The target was an OmpR/PhoB-type domain-containing protein from Actinoplanes.

Target sequence: MPNVVIMSRYRVLGPVRITGKPAAPCPPKARELLALLVLNANRPVPYSAITCELWAGDPPPSARANVRTYAAGLRQAGARVTATGDGYWLATDPHDVDLVRFRAAVARGRALRDAGDRMAAVATFRAAAAMWRGQALGDIPVGMLLRPWQAALDRERVILTEELAALLDRAPLVLS

Starting minibinder sequence: NGTAKQALQAFKSLLEYLKNQFRYPGFGTEDFKEWIEVLKEWLKKKGFTDRQIEERTEAVERWLEYQENADKREERRQ

The two are predicted to dock like this:
């Protein structure tokens, strides 16, 4: 059986990207929309939330047309973006999102730690930490809704770092 | 008046969206407090006065306070 190294299709733990497509086709506003949809994968995001994020309380008269254009560009880039009656949503296998993989890895590491398998927990936490490529959402202008998400994601990274450090401190290290 | 009705409907939709984000992994009451400020800023940009903003957000602030008290009760049981 081939050993497949699965790369997350949607990446938000760093620069916002769709894996396997050139980064250039998506302007910053389209990537900002992508981040909002990815953080809410498989759930509708209402139009009011999209316009609040992209333009705060001052959307242009063409806001709906602009969002359609951004969604079309994201589809061209390979995102499964679906229009609804009052918004958009991204259809994806949850494992195609780096954040979902990260949270699953952290949960696995905590379970291994609680079961007493310290070495496996450390390895799992290190793999989770390696999913980060910089500040969450680091290459887009985060708006009013994404700012608290960015902060919360960065806190998850800090918490992991602290839990990993605590595991490394619990047993003697053979460093000398 | 139609514009005011549209703004109020958008506010309701945005508020429901924000409430649905509450208690997602890594997202808690401090993050939601920041979103209350987002709601206030959004209403200000829509032309609402400070008084109108307070009226619209007061129930949300009380709802959040209730959620914070529930969190403290749950923490004590654990």
């Amino acid at each position: 059986m081939p050993n497949v190294v699965i790369m997350s299709r949607y990446r938000v733990l760093g620069p916002v990207r769709i894996t396997g497509k050139p980064a250039a086709p998506c302007p910053p506003k389209a990537r900002e929309l992508l981040a909002l949809l990815v953080l809410n994968a498989n759930r509708p995001v209402p139009y009011s939330a999209i316009t609040c994020e992209l333009w705060a309380g001052d959307p242009p008269p063409s806001a709906r047309a602009n969002v359609r254009t951004y969604a079309a560009g994201l589809r061209q880039a390979g995102a499964r973006v679906t229009a609804t009656g009052d918004g958009y949503w991204l259809a994806t296998d949850p494992h195609d999102v780096d954040l979902v993989r990260f949270r699953a890895a952290v949960a696995r590491g905590r379970a291994l730690r609680d079961a007493g398998d310290r070495m496996a927990a450390v390895a799992t936490f290190r793999a989770a930490a390696a999913m980060w490529r910089g500040q969450a959402l680091g290459d887009i202008p985060v708006g009013m809704l994404l700012r608290p998400w960015q902060a919360a994601l960065d806190r998850e990274r800090v918490i992991l770092t602290e839990e990993l450090a605590a595991l490394l401190d619990r047993a003697p290290l053979v460093l000398s | 008046n139609g514009t005011a009705k549209q703004a109020l409907q958008a506010f309701k939709s945005l508020l429901e969206y924000l409430k649905n984000q509450f208690r997602y992994p890594g997202f808690g009451t401090e993050d939601f407090k920041e979103w209350i400020e987002v709601l206030k800023e959004w209403l200000k940009k829509k032309g609402f006065t400070d008084r109108q903003i307070e009226e619209r957000t007061e129930a949300v602030e009380r709802w959040l306070e209730y959620q914070e008290n529930a969190d403290k009760r749950e923490e004590r049981r654990q």

All structures and binding outcomes described here are computational predictions, not assay results.

## Step 1: Y24K

From what the model said, Y24K likely had no effect on binding. Tyr24, in the binder's first helix, had hydrogen-bonded to target Arg43 and packed against it and Trp149. Lysine gave up those contacts and put a positive charge near the arginine. New contacts from binder Trp42 and Lys46 may have compensated. The starting design remained the baseline, the best design so far.

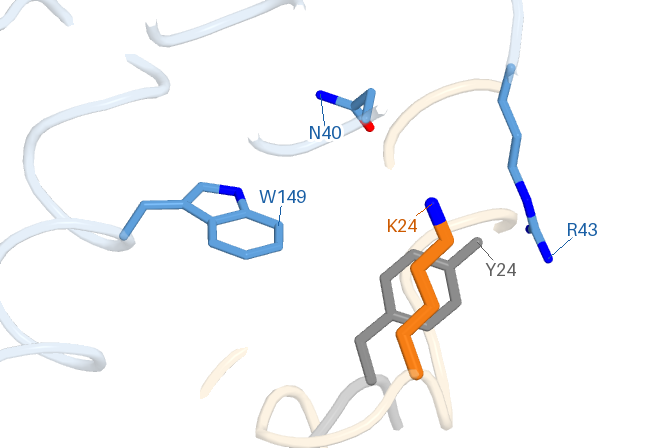
Y24K near target Asn40, Arg43 and Trp149, with the old side chain gray, the new one orange and target residues blue. The close-ups each come from a single predicted structure, whose polar contacts are dashed; the text counts only contacts that most of the models share.

## Step 2: S13N, L14N and E34W

Our model estimated that S13N, L14N and E34W together greatly diminished binding. In the first helix, Ser13 had hydrogen-bonded to target Ser48, and Leu14 had rested against Ala49, Cys52 and Leu145. In the second, Glu34 had touched target Pro148. The variant could not be placed reliably and was dropped. Polar asparagine plausibly suited the leucine's nonpolar surroundings poorly, though no change was tested alone.

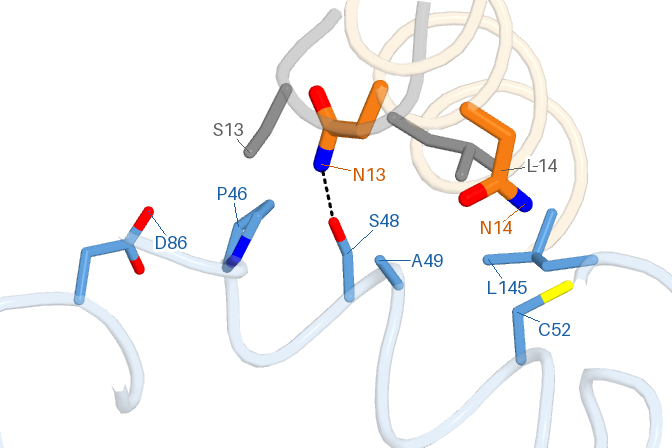
L14N and S13N near target Ser48, Ala49, Cys52 and Leu145.

## Step 3: Y17F

After Y17F, the predicted affinity for the target was higher. Tyr17, in the first helix, had hydrogen-bonded to target Asn40 and packed against Asn40, Pro46 and Ala49. Phenylalanine lost the bond but kept the packing and extended it to Val45 and Trp149. This largely nonpolar patch apparently preferred a ring without a hydroxyl, which is costly to bury. Y17F entered the baseline.

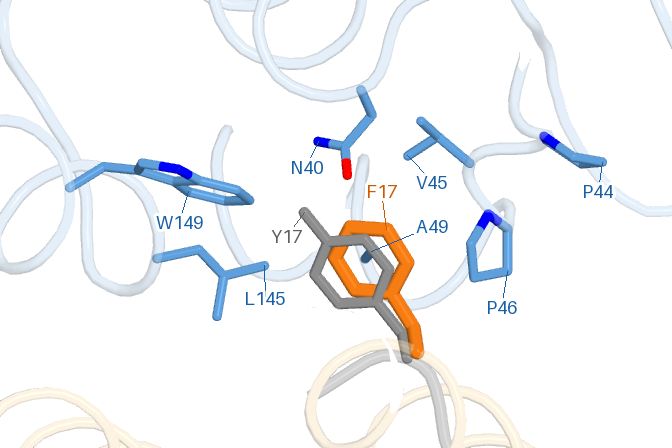
Y17F among target Asn40, Val45, Pro46, Ala49 and Trp149.

## Step 4: E30K, E34Q and W35M

The binder's second helix was changed by E30K, E34Q and W35M. What followed for predicted binding was impairment. Position 30 made no lasting contact before or after. Glu34 had formed a salt bridge with target Arg147 and touched Pro148, and glutamine did neither. Met35 kept tryptophan's packing against target Leu145 and Pro148, but lost its contact with Trp149 and its hydrogen bond to the Leu145 backbone. These losses may have added up, and the set was discarded.

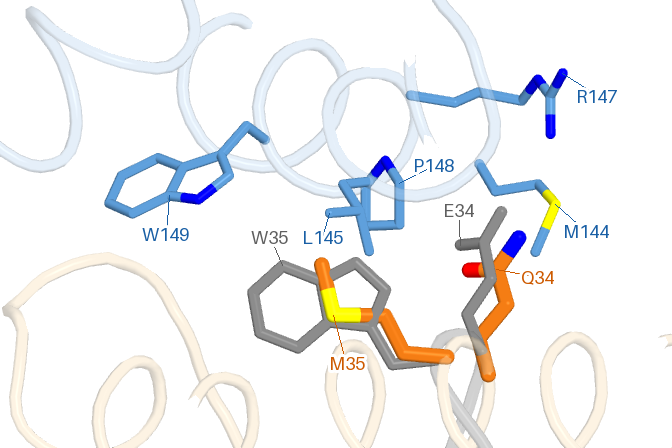
W35M and E34Q near target Leu145, Arg147, Pro148 and Trp149.

## Step 5: P25N, F27L and D31N

In terms of predicted binding, the combination of P25N, F27L and D31N was an improvement over the baseline. In the binder's loop, Asn25 kept proline's backbone hydrogen bond to target Arg103, added bonds to Asn40 and Arg43, and packed against Trp149. Leu27 lay against target Trp149, whereas phenylalanine had touched Pro148 and Ala152. In the second helix, Asn31 gave up aspartate's salt bridge with target Arg155.

An amide can both donate and accept hydrogen bonds, so Asn25 was a plausible contributor, but its share was not isolated here. All three changes were carried forward.

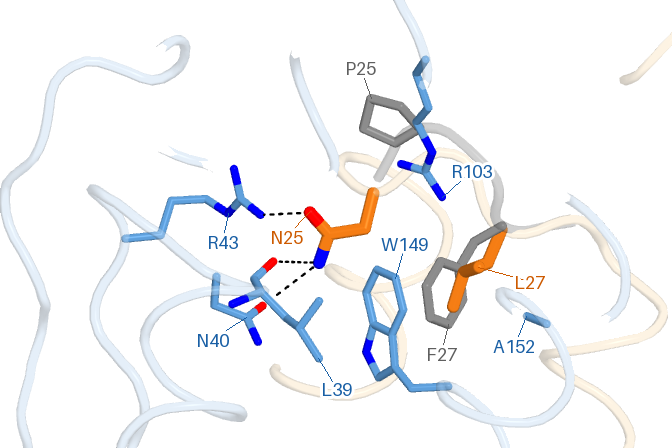
P25N and F27L near target Asn40, Arg43, Arg103 and Trp149, with the old binder laid onto the new pose.

## Step 6: L18A, Y24N and W35M

From what the model said, L18A, Y24N and W35M together likely enhanced binding. In the first helix, Leu18 had only grazed target Leu145, and alanine made no lasting contact. Asn24 packed against target Arg43 as tyrosine had. Met35 again kept Leu145 and Pro148 while losing the backbone bond and Trp149.

Elsewhere, binder Asn31 gained a hydrogen bond to the backbone of target Pro148, and binder Lys46 gained one to that of Gly57. Three smaller side chains may have let the helices settle differently. The whole set joined the baseline.

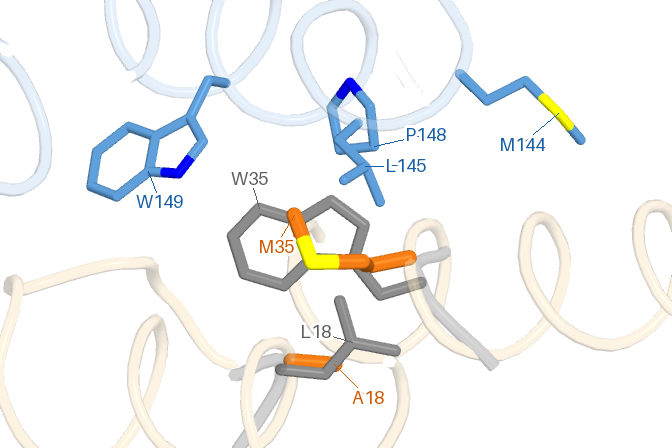
W35M and L18A near target Met144, Leu145, Pro148 and Trp149.

## Step 7: N25T

Our model estimated that N25T sharply diminished binding. Threonine preserved the loop's backbone bond to target Arg103 and its packing against Trp149, but lost the hydrogen bonds to Asn40 and Arg43. Its short, branched side chain presumably could not match the reach of the amide. Asn25 stayed.

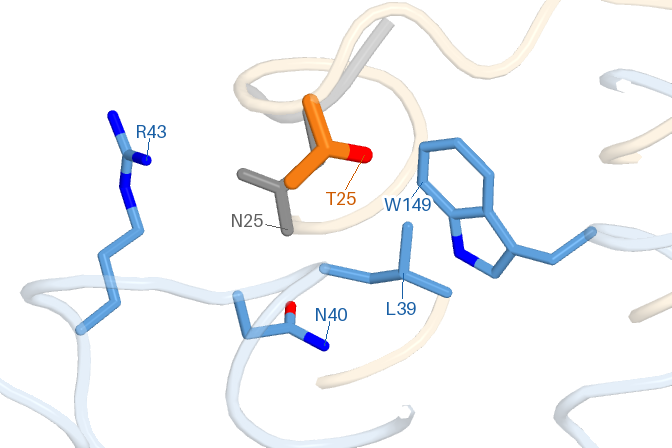
N25T near target Leu39, Asn40, Arg43 and Trp149.

## Step 8: L14R, F17H and G26D

After L14R, F17H and G26D, the predicted affinity was far lower. Leu14 had packed against target Ser48, Ala49 and Cys52, while Phe17 had covered Leu36, Asn40, Val45, Pro46, Ala49 and Leu145. The loop's Gly26 had just brushed target Arg103 and Trp149. No dependable binding arrangement emerged. Putting charged or polar groups at two hydrophobic contacts was a likely cause, although losing glycine's flexibility could also have mattered. None was kept.

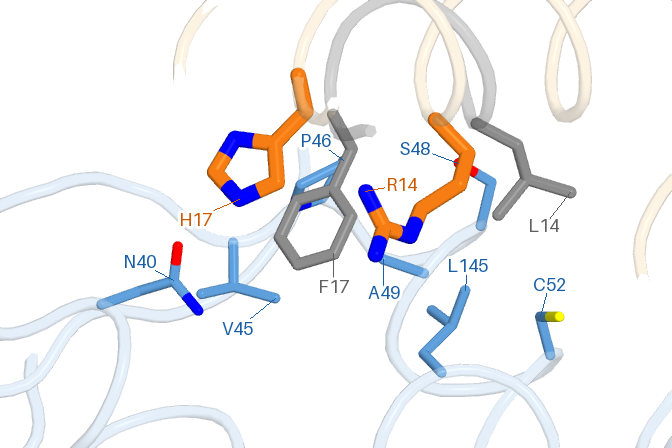
L14R and F17H near target Asn40, Pro46, Ala49 and Cys52, with the variant laid onto the earlier design's pose.

## Step 9: Q21R

The binder was changed by Q21R. What followed for predicted binding was severe impairment. Gln21, in the first helix, had hydrogen-bonded to target Asn40 and Trp149 and packed against the latter. With arginine, the model could not settle on a position for the binder. A longer, positive side chain that only donates hydrogen bonds was probably a poor substitute for the neutral amide, and glutamine was retained.

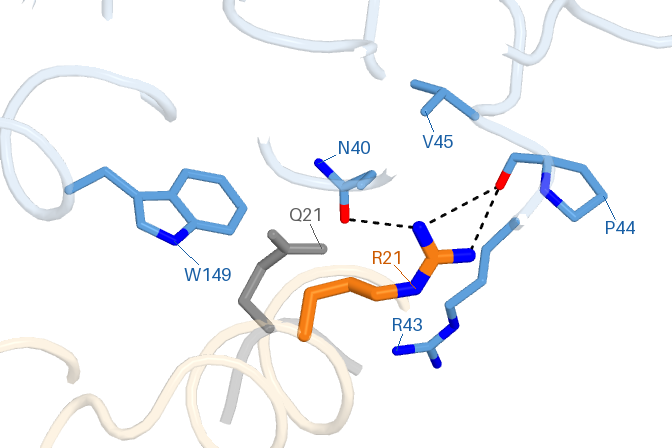
Q21R near target Asn40, Arg43 and Trp149.

## Step 10: F17I

In terms of predicted binding, F17I was a long way backward from the baseline. Isoleucine held on to target Pro46 and Ala49 but lost Leu36, Asn40, Val45 and Leu145. Binder Asn25 also lost its bonds to target Asn40 and Arg43. Hydrophobicity alone seemed insufficient, since a compact, branched side chain did not span the patch as the ring had. The change was rejected.

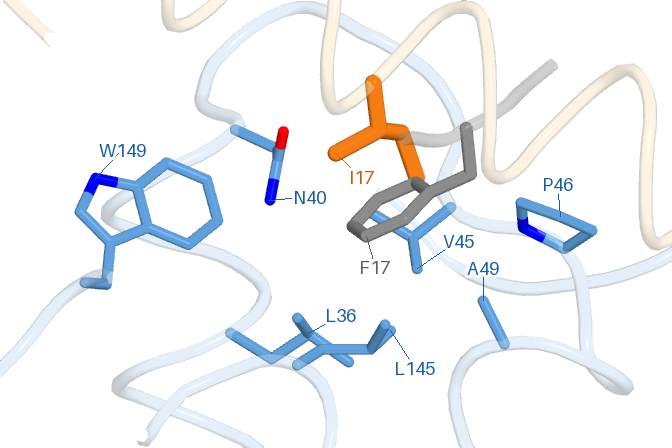
F17I among target Leu36, Asn40, Val45, Pro46, Ala49 and Leu145.

## Step 11: F17M

From what the model said, F17M likely diminished binding by a wide margin. Of the ring's target partners, methionine retained only Asn40 and Ala49. Binder Asn25 again lost its bonds to target Asn40 and Arg43, and binder Gln21 exchanged its bond to Trp149 for one to the Leu39 backbone. This suggested that the ring also helped position the neighboring polar contacts. Phe17 stayed.

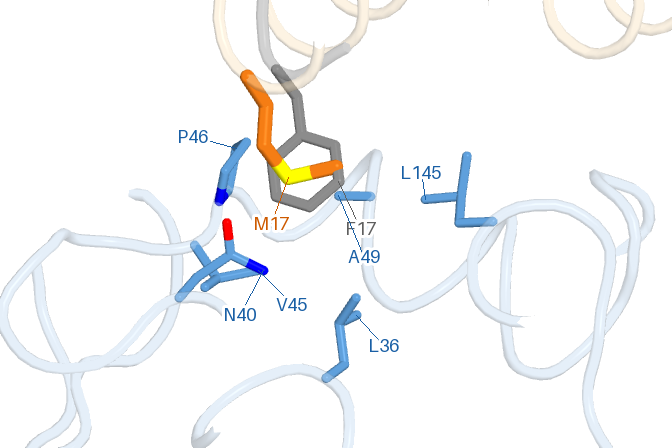
F17M among target Leu36, Asn40, Val45, Pro46, Ala49 and Leu145.

## Step 12: Q21M

Our model estimated that Q21M greatly weakened binding. Methionine, similar to glutamine in size, still packed against target Trp149 but made neither hydrogen bond. Binder Asn25 lost its bonds to target Asn40 and Arg43, and binder Asn31 lost its bond to Pro148. The amide thus appeared to support a wider network, and the baseline was unchanged.

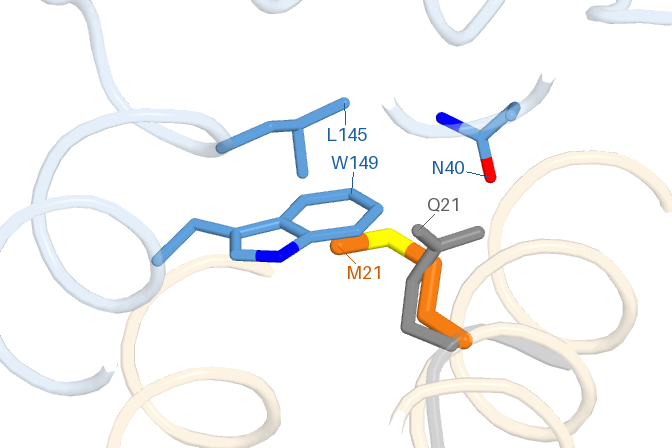
Q21M near target Asn40, Leu145 and Trp149.

## Step 13: E34Q

After E34Q, the predicted affinity was higher. Both glutamate and glutamine packed against target Pro148, and in this baseline Glu34 had no salt bridge to lose, unlike in step 4. A neutral amide may have been easier to hold against the nonpolar proline. Elsewhere, the backbone of binder Gly26 gained a hydrogen bond to target Arg103, while binder Trp42 lost contact with Cys52. E34Q was carried forward.

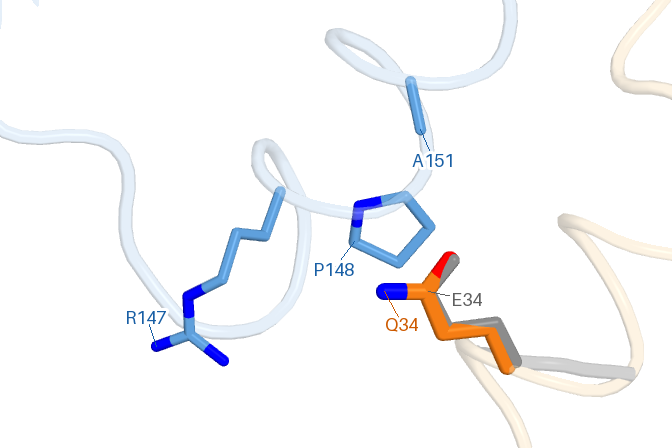
E34Q near target Arg147, Pro148 and Ala151.

## Step 14: Q21I

The binder was changed by Q21I. The predicted consequence for binding was a large impairment. Like methionine, isoleucine touched target Trp149 but could not hydrogen-bond to it or to Asn40. The bonds from binder Asn25 to target Asn40 and from binder Gly26 to Arg103 also disappeared. Packing again seemed unable to replace the amide, so Gln21 remained.

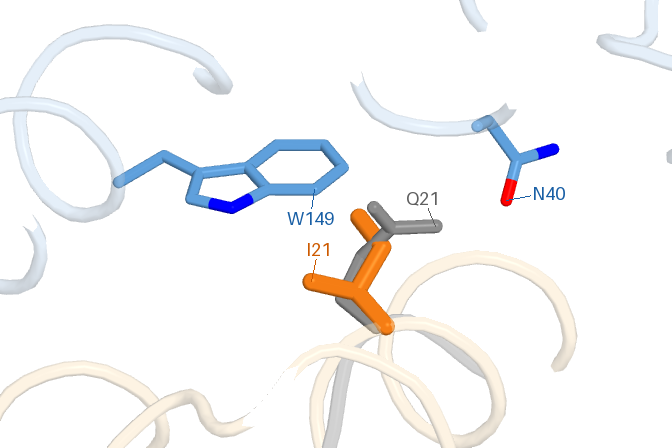
Q21I near target Asn40 and Trp149.

## Step 15: A10F

In terms of predicted binding, A10F was a setback from the baseline. Ala10, in the first helix, had scarcely reached target Ser48, whereas phenylalanine packed against both Tyr47 and Ser48. In the binder, Asn24 gained a backbone bond to target Arg43, but Gly26 lost its bond to Arg103. These contacts did not clearly explain the decline. Alanine was kept.

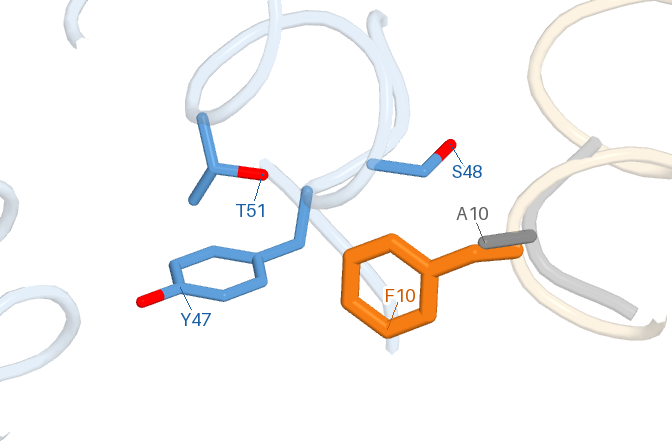
A10F near target Tyr47, Ser48 and Thr51.

## Step 16: E30K

From what the model said, E30K likely left binding about the same. Neither residue made lasting contact with the target from this spot in the second helix, which probably explained why reversing the charge mattered so little. Binder Trp42 regained its contact with target Cys52, but the change was not adopted.

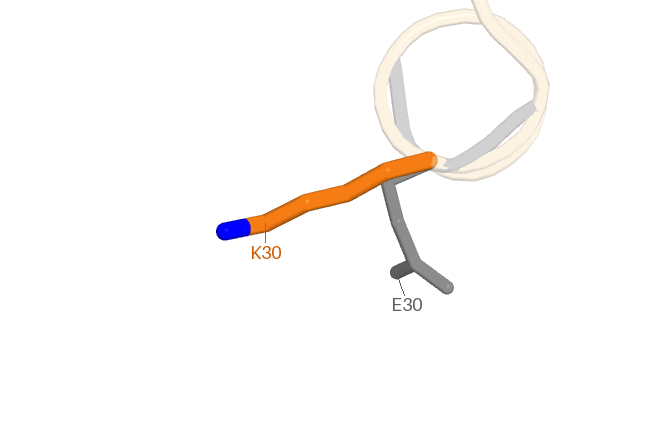
E30K, with no target residue close enough to be drawn.

## Step 17: F17W

Our model estimated that F17W diminished binding. Tryptophan reached the same target residues as phenylalanine, while binder Asn24 lost its packing against target Arg43. The decline was smaller than with isoleucine or methionine, consistent with a preference for an aromatic ring, though the larger one may have fitted less comfortably. Phe17 was retained.

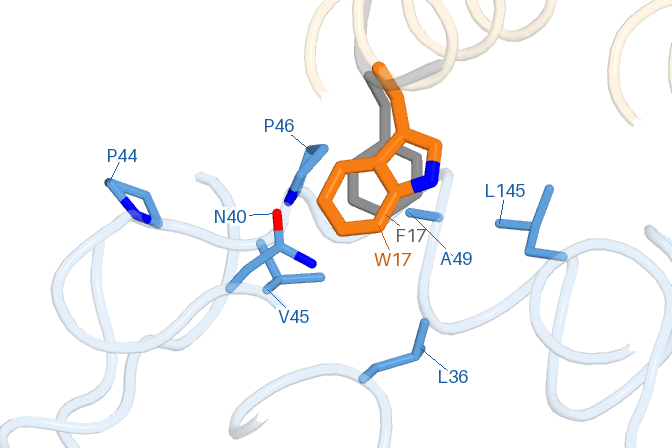
F17W among target Leu36, Asn40, Val45, Pro46, Ala49 and Leu145.

## The resulting design

The best design came from step 13 and carried Y17F, L18A, Y24N, P25N, F27L, D31N, E34Q and W35M. It was predicted to bind far better than the starting design, with a confidently modelled interface.

Final sequence: NGTAKQALQAFKSLLEFAKNQFRNNGLGTENFKQMIEVLKEWLKKKGFTDRQIEERTEAVERWLEYQENADKREERRQ

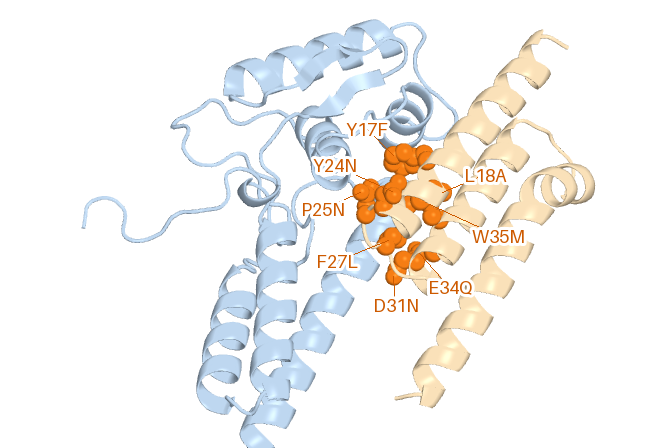
The whole final complex, with the target pale blue, the binder pale orange and side chains that differ from the start as orange spheres.

## What the predictions favor

The predictions favored phenylalanine at binder position 17, over the target patch around Leu36, Val45, Pro46, Ala49 and Leu145. Tyrosine and tryptophan did less well, and isoleucine and methionine much less. Beside it, they favored neutral amides: Gln21 bonding to target Asn40 and Trp149, and Asn25 to Asn40, with the loop backbone engaging Arg103.

Support for other positions came from contacts and grouped changes. Binder Ser13 bonded to target Ser48, nonpolar Leu14 covered Ala49 and Cys52, and Leu27 lay against Trp149. In the second helix, Met35, Val38 and Trp42 covered target Met144, Leu145 and Pro148, while Asn31 bonded to the Pro148 backbone. Neutral glutamine was preferred at position 34 once no salt bridge was at stake, and position 30 tolerated either charge.

The predictions argued against replacing the amides at binder positions 21 and 25, against a bulky ring at 10 and, less certainly, against polar or charged side chains at 14.